The target was a pyruvate:ferredoxin oxidoreductase core domain-containing protein.

Target sequence: MIIGSFTPPEYIQEVRYQTDQAMKAAREVIKRVTKDFASAFGRNYGGLVEEYRTDDAEVVLVTLGTVTSTARDVVDEMRDEGKKVGMVKLRYFRPYPFEEIRKVAEDVSAIGFYDRSISYGSGGPSYIEGRHALYGLEIPVMNFLAGLGGRDVRVPDIKLMFEKLLEAARVGKAKKDIVWIGTRGVEP

Starting nanobody, numbered sequentially: EVQLVESGGGLVQPGGSLRLSCAASGRTASAVRLGWYRQAPGKGRELVAGILTGDGGAGYADSVKGRFTISRDNAKNTLYLQMNSLRPEDTAVYYCAFLIRRPVGDRSRLYYYWGQGTLVTVSS

A model of the two together, with the target as the first chain:
Amino acid sequence: MIIGSFTPPEYIQEVRYQTDQAMKAAREVIKRVTKDFASAFGRNYGGLVEEYRTDDAEVVLVTLGTVTSTARDVVDEMRDEGKKVGMVKLRYFRPYPFEEIRKVAEDVSAIGFYDRSISYGSGGPSYIEGRHALYGLEIPVMNFLAGLGGRDVRVPDIKLMFEKLLEAARVGKAKKDIVWIGTRGVEP
Amino acid sequence: EVQLVESGGGLVQPGGSLRLSCAASGRTASAVRLGWYRQAPGKGRELVAGILTGDGGAGYADSVKGRFTISRDNAKNTLYLQMNSLRPEDTAVYYCAFLIRRPVGDRSRLYYYWGQGTLVTVSS
């Protein structure tokens, strides 16, 4: 049984404000609990993000969901080729890890966001949030759209994402900000 | 601590060639990108060509692709830009830039270091 909302229209703004404040507080709780656990048990499971080989990366791909394990394999493969690539896994989309993403981006020459859904005309949701977090940075920020409708995202697709990031990093500019990977009849 | 000195600019006729050099001194071992930028009168500064130090991969702006070649001599710590088939629109002050990773606390930050520029004029 579904029970509808009882919030009168004249209070919706206050309800939205309270939700936003709760989300901000959740960010700090997640960070604190992760830190306390690491201190108490000697294990750090990470806070809002999980970084992989980002400390000396020239480019980074931000990922979420099931593509993350495939992306690690690609990072290892491309590192073996001498390419300094890294990745970030989002543990949570809400609260979005604005500070963590920005800190990584300040250390790289290009950053990309993988999305499997789209806000038509504006790119995917991780890209949109990432653009907000990175406002004022002068590096290429790219969006890679792949795997919509449950289509597989495979090693060659992710390798292409990193190659596009490396191309953008070399010249400090992306040819396209929003890139469709694996779409029939569309050149990436 | 890092100093970049460009040379090789000058006046050249359309279709001609020039080779720019950028001699680097100081702590450059942690550079991640080496690049040539240019600024034409009344325009913003734009990247012309860059090399990532990780894989040595080079990239070019579309306006110079196929005509310009960026290269590096690691032994001399010098960055080059070979400019062929020059056109009047290539007239600009050319700058060398190194993007260098430096430690800051428990992470690192990227900093640009710039030369003073060398003028290239392409005119008949």
């Amino acid at each position: 049984m579904i029970i509808g909302s009882f919030t009168p229209p004249e209070y919706i703004q206050e309800v939205r404000y309270q939700t936003d404040q709760a989300m901000k507080a959740a960010r700090e709780v997640i960070k604190r609990v992760t830190k306390d656990f690491a201190s108490a048990f000697g294990r750090n499971y990470g806070g809002l993000v999980e970084e992989y080989r980002t400390d000396d990366a020239e480019v980074v791909l931000v990922t979420l969901g099931t593509v993350t394990s495939t992306a690690r394999d690609v990072v290892d493969e491309m590192r073996d080729e001498g390419k300094k690539v890294g990745m970030v896994k989002l543990r949570y989309f809400r609260p979005y890890p604005f500070e963590e993403i920005r800190k990584v981006a300040e250390d790289v020459s290009a950053i990309g966001f993988y999305d499997r859904s789209i806000s038509y005309g504006s790119g995917g949701p991780s890209y949109i949030e990432g653009r907000h977090a990175l406002y004022g940075l002068e590096i290429p920020v790219m969006n890679f759209l792949a795997g919509l409708g449950g289509r597989d995202v495979r090693v060659p697709d992710i390798k292409l994402m990193f190659e596009k990031l490396l191309e953008a990093a070399r010249v400090g500019k992306a040819k396209k900000d929003i890139v469709w990977i694996g779409t029939r009849g569309v050149e990436p | 601590e890092v100093q970049l000195v460009e040379s090789g600019g000058g006046l050249v006729q359309p279709g001609g060639s020039l080779r720019l050099s950028c001699a680097a001194s100081g702590r450059t071992a942690s550079a991640v990108r080496l690049g040539w930028y240019r600024q034409a009168p009344g325009k913003g500064r734009e990247l012309v060509a860059g090399i990532l130090t990780g894989d040595g991969g080079a990239g070019y702006a579309d306006s110079v692709k196929g005509r310009f070649t960026i290269s590096r001599d690691n032994a001399k710590n010098t960055l080059y830009l070979q400019m062929n088939s020059l056109r009047p629109e290539d007239t600009a002050v050319y700058y060398c830039a190194f993007l260098i990773r430096r430690p800051v606390g428990d992470r690192s930050r990227l900093y640009y270091y710039w030369g003073q520029g060398t003028l290239v004029t392409v005119s008949s």

Every structure and binding verdict here was computed, not measured.

The first trial made Gly59Leu in CDR2, where the glycine grazed the target's helical Arg170 and Val171. As long as this substitution was included, the binder was predicted to underperform the parent, here the starting design. No reliable pose emerged, but leucine may have been too bulky beside the helix.

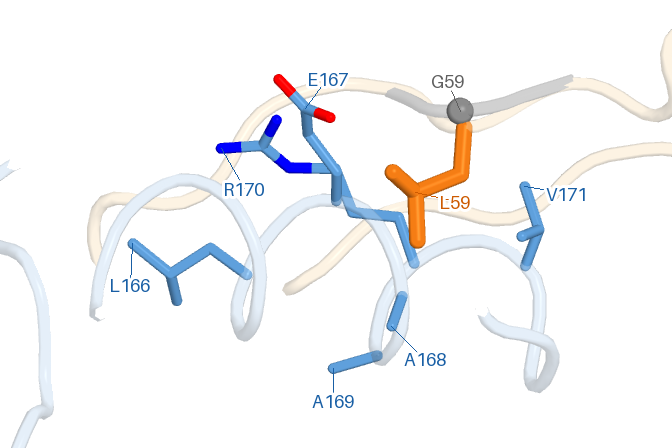
Gly59Leu laid onto the parent's pose, with the old residue gray, the new one orange and target residues, including Arg170 and Val171, blue. Here and below, any dashes link polar atoms that lie close in one sampled model; the description keeps to bonds found in a majority of the models.

Asp55His/Leu110Ala changed a CDR2 aspartate that rested against target Lys83 and salt-bridged target Arg170, and a CDR3 leucine that lay against target Asp107 and Val108. When the pair was modeled, the complex was destabilized. The pose was uncertain, and losing either the charge pairing or the leucine's nonpolar bulk could have been responsible.

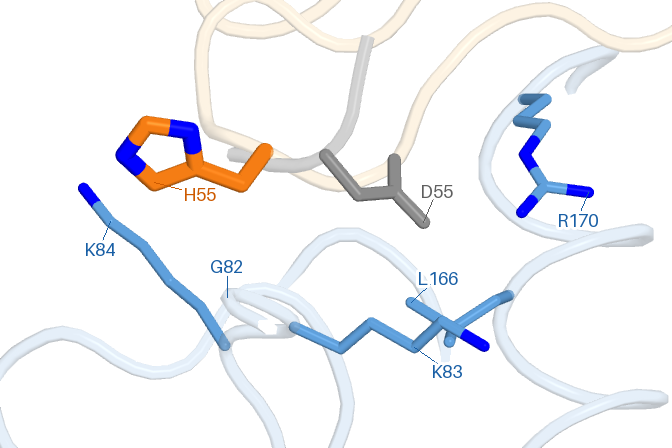
Asp55His near target Lys83 and Arg170.

Ile51Glu/Arg109Tyr replaced a CDR2 isoleucine that brushed target Arg170 and a CDR3 arginine at the fringe of target Glu106 and Asp107. With both substitutions made, predicted binding went down. There was no dependable structure to explain why, though removing a positive charge near two acids may have hurt.

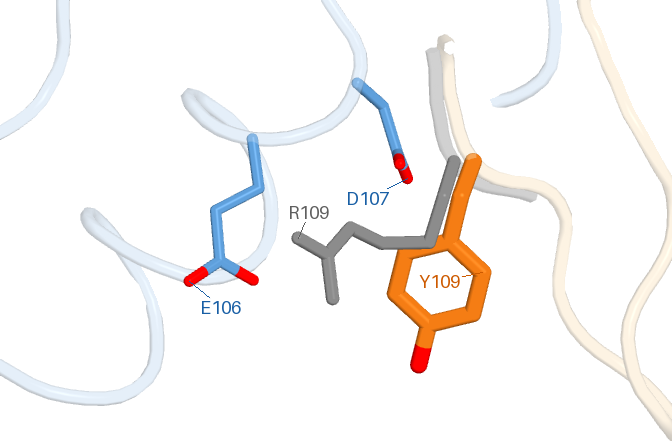
Arg109Tyr laid onto the parent's pose, beside target Glu106 and Asp107.

Val32Ser/Ser108Arg altered a CDR1 valine that skimmed target Glu58 and Ser109, and a CDR3 serine just within reach of target Asp107. The bottom line was improved predicted binding, and this design became the parent. The binder's Ser32 hydrogen-bonded to target Ser109, and its Arg108 to the backbone of target Asp55. Both donors plausibly suited these polar loops, but neither could be credited alone.

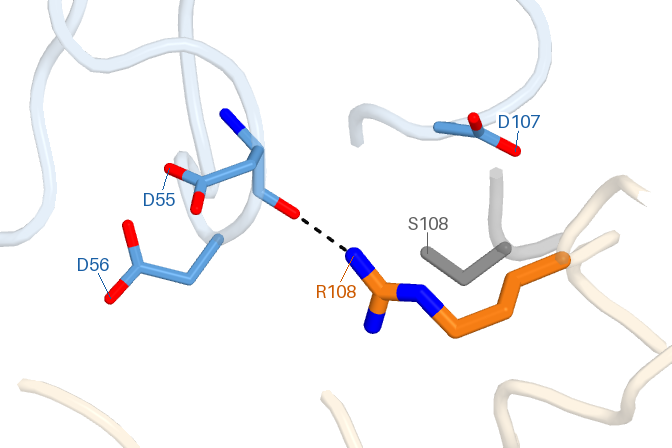
Ser108Arg with target Asp55, Asp56 and Asp107.

Gly50Asp/Gly57Pro replaced two CDR2 glycines, each in faint contact with target Arg170. For this pair, the computed verdict was unfavorable. The binder could not be placed reliably; aspartate may have crowded the site, or proline may have distorted the loop.

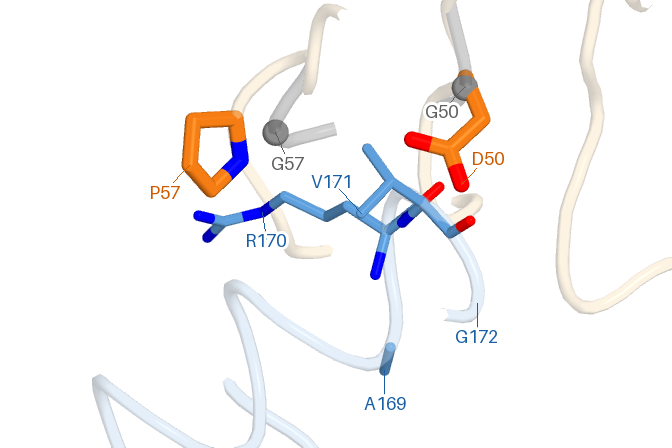
Gly50Asp/Gly57Pro laid onto the parent's pose, near target Ala169, Arg170 and Val171.

Gly54Lys/Gly57Asp also removed two CDR2 glycines, the first hydrogen-bonded through its backbone to target Glu58 and the second grazing target Arg170. With these included, the binder was expected to fall far short of the parent. No trustworthy pose resulted. Both new charges complemented their target neighbors on paper, suggesting that loop shape mattered more.

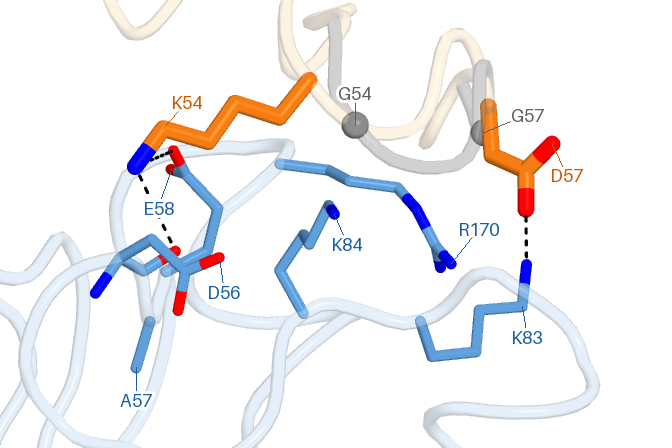
Gly54Lys/Gly57Asp with target Glu58, Lys83, Lys84 and Arg170.

Arg101Asn/Arg107Tyr exchanged two CDR3 arginines. The first hydrogen-bonded to the backbone of target Ala57 and Asp107. The second leaned on target Lys103, bonded to its backbone and salt-bridged target Glu106 and Asp107. When modeled, the pair destabilized the complex. The new contacts were unclear, but the loop had given up reach and positive charge against an acidic surface, a likely cost.

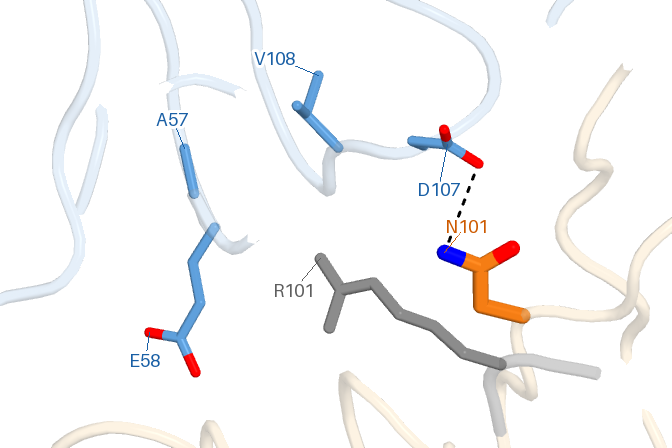
Arg101Asn with target Ala57, Glu58 and Asp107.

Tyr112Asn changed a CDR3 residue that had no persistent contact with the target. With this substitution made, predicted binding went up sharply, and it was carried forward. Asparagine made no lasting contact either, although the binder's Arg109 gained a salt bridge to target Asp107. The benefit was probably indirect, perhaps through the way CDR3 settled.

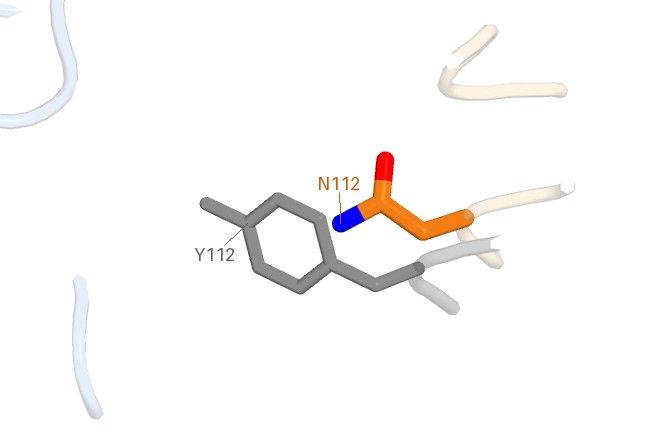
Tyr112Asn, with no target residue close enough to draw.

Arg107Tyr then came alone, in a parent where the arginine lay against target Lys103 and salt-bridged target Asp107. The bottom line was essentially unchanged predicted binding, so the parent stayed. Tyrosine kept the Lys103 contact. Binder positions 107 and 109 both lost their salt bridges to target Asp107, but the binder's Arg101 gained one, possibly compensating. This pointed toward Arg101Asn as the costly half of the earlier pair, though the parents differed.

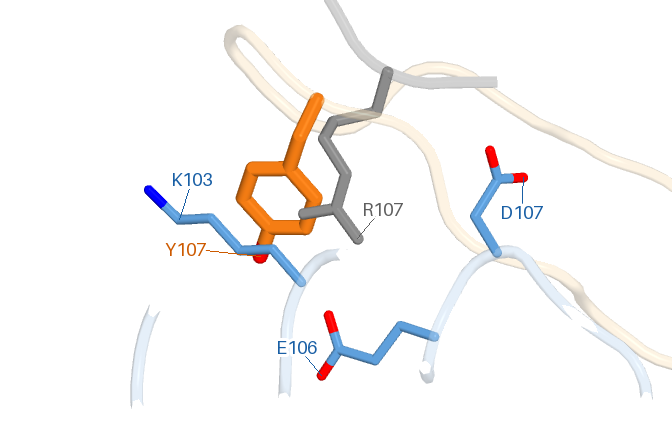
Arg107Tyr beside target Lys103, Glu106 and Asp107.

Gly54Arg put a long, positive side chain on the CDR2 residue whose backbone bonded to target Glu58. The predicted verdict was strongly unfavorable. Arginine kept that bond, salt-bridged target Asp107 and hydrogen-bonded to the backbone of target Ala57 and Asp107. But the pose shifted: the binder's Leu52 lost target Leu166, and its Arg101 lost target Ala57. The newcomer seemed to compete for a site that Arg101 already served.

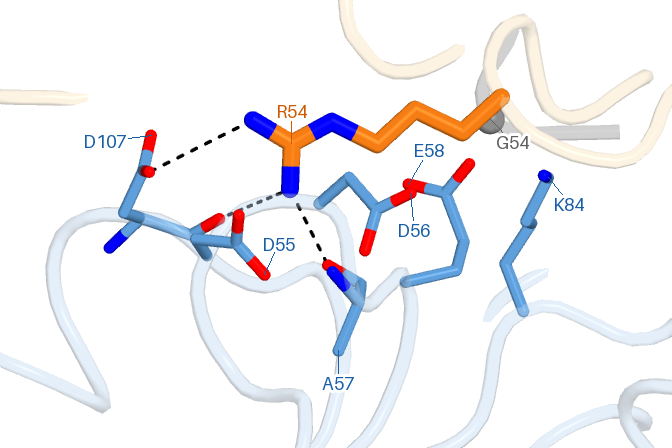
Gly54Arg near target Ala57, Glu58 and Asp107, with the parent laid onto the new pose.

Ala58Val/Arg101Gln changed a CDR2 alanine lightly touching target Arg170 and the CDR3 arginine bonded to the backbone of target Ala57 and Asp107. As long as both were present, the binder was predicted to trail the parent by a wide margin. The pose was unresolved. Shorter, neutral glutamine may have failed to replace arginine's bonds, though valine could also have contributed.

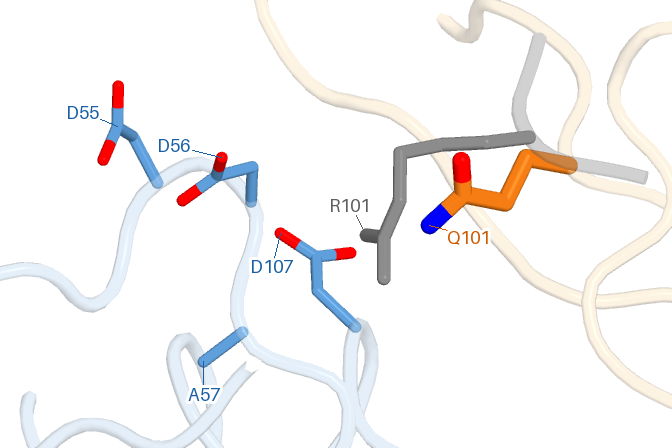
Arg101Gln with target Asp56, Ala57 and Asp107.

Gly54Thr placed a small, branched side chain where the binder's glycine had bonded to target Glu58. When it was modeled, the complex was greatly destabilized. Threonine met target Lys84 but lost the backbone bond, and the binder's Leu52 and Arg101 lost the same contacts as with Gly54Arg. Similar damage from such different side chains suggested that this position needed glycine's size or flexibility.

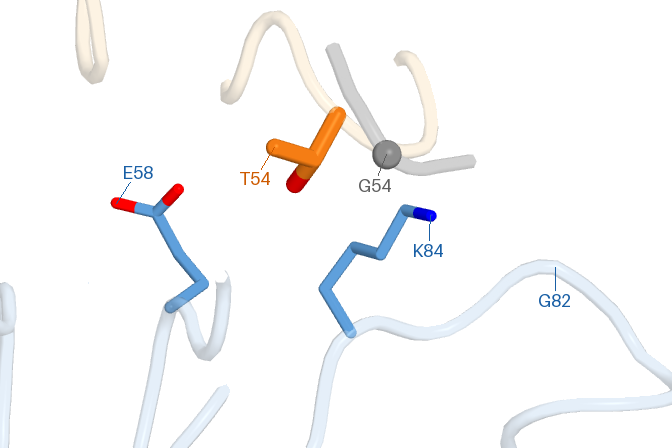
Gly54Thr near target Glu58, Gly82 and Lys84.

Ser30Gly/Arg108Ser changed a CDR1 serine without stable target contacts and reverted a CDR3 arginine that by now only brushed target Asp107. With both made, predicted binding went up, giving a new parent. The binder's Gly30 made no lasting contact, its Ser108 hydrogen-bonded to the backbone of target Asp55, and its Leu110 backbone gained a bond to target Asp107. Serine apparently sufficed as a donor at 108, though either substitution might explain the gain.

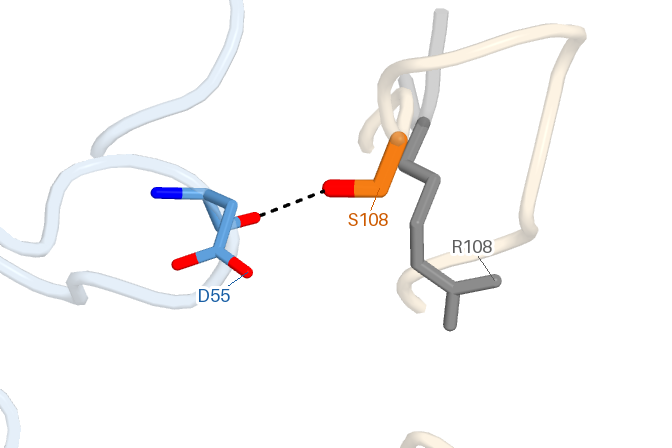
Arg108Ser beside target Asp55.

Gly59Leu/Ser108Pro replaced the CDR2 glycine skimming target Arg170 and Val171 and the CDR3 serine bonded to target Asp55. The bottom line was much poorer predicted binding. No convincing pose was found. Leucine had already fared poorly alone, and proline, unable to donate a hydrogen bond, may have added to the cost.

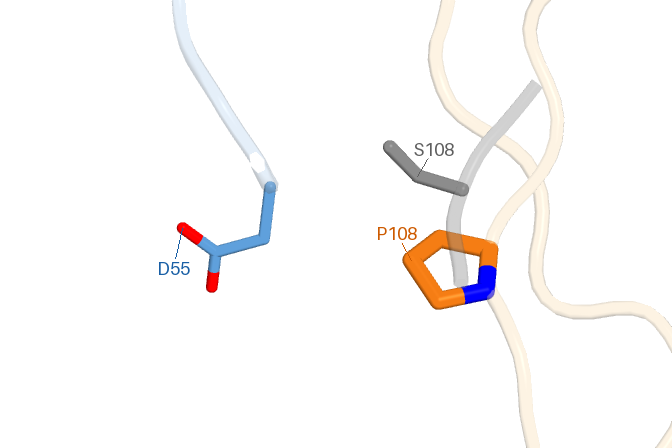
Ser108Pro laid onto the parent's pose, near target Asp55.

Gly57Ala added a methyl group where CDR2 only just reached target Arg170. Here the computed verdict was favorable, and the substitution was kept. Alanine nestled against that arginine, while the binder's Asp55 gained a backbone-to-backbone hydrogen bond with target Gly82. A methyl probably filled a small gap without the rigidity of proline or the charge of aspartate, both tried here only in pairs.

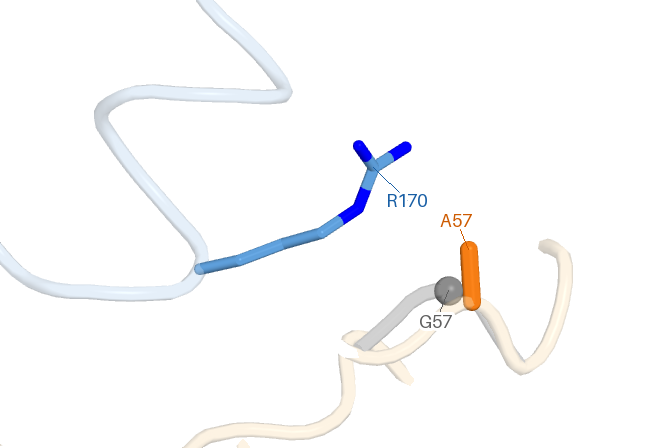
Gly57Ala beside target Arg170.

The best design carried Ser30Gly/Val32Ser/Gly57Ala/Tyr112Asn. Its interface was modeled with confidence, and it was predicted to bind far better than the starting nanobody.

Final sequence: EVQLVESGGGLVQPGGSLRLSCAASGRTAGASRLGWYRQAPGKGRELVAGILTGDGAAGYADSVKGRFTISRDNAKNTLYLQMNSLRPEDTAVYYCAFLIRRPVGDRSRLYNYWGQGTLVTVSS

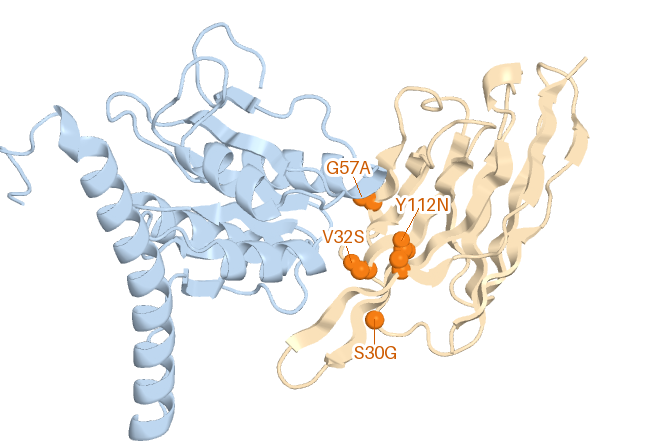
The final complex, with the target pale blue, the binder pale orange and side chains that differ from the start as orange spheres.

Against the target's helix from Leu166 to Val171, the predictions favored nonpolar packing from the binder's Leu47, Leu52 and small Ala57. Binder Arg33 added a hydrogen bond to the backbone of target Ala169, and binder Asp55 a salt bridge to target Arg170. Nearby, they favored glycine at binder position 54, whose backbone joined that of Thr53 in holding target Glu58.

Against the target's acidic loops, they favored positive charge and hydrogen-bond donors from CDR3: Arg101 reaching the target backbone, Ser108 bonding to target Asp55 and Arg109 pairing with target Asp107, with Leu110 packed alongside. Binder position 107 tolerated tyrosine, while 112 did much better with asparagine despite lacking steady contact. The predictions argued against side chains at binder position 54, bulk at 59 and, on the evidence of paired substitutions only, shorter neutral replacements for Arg101.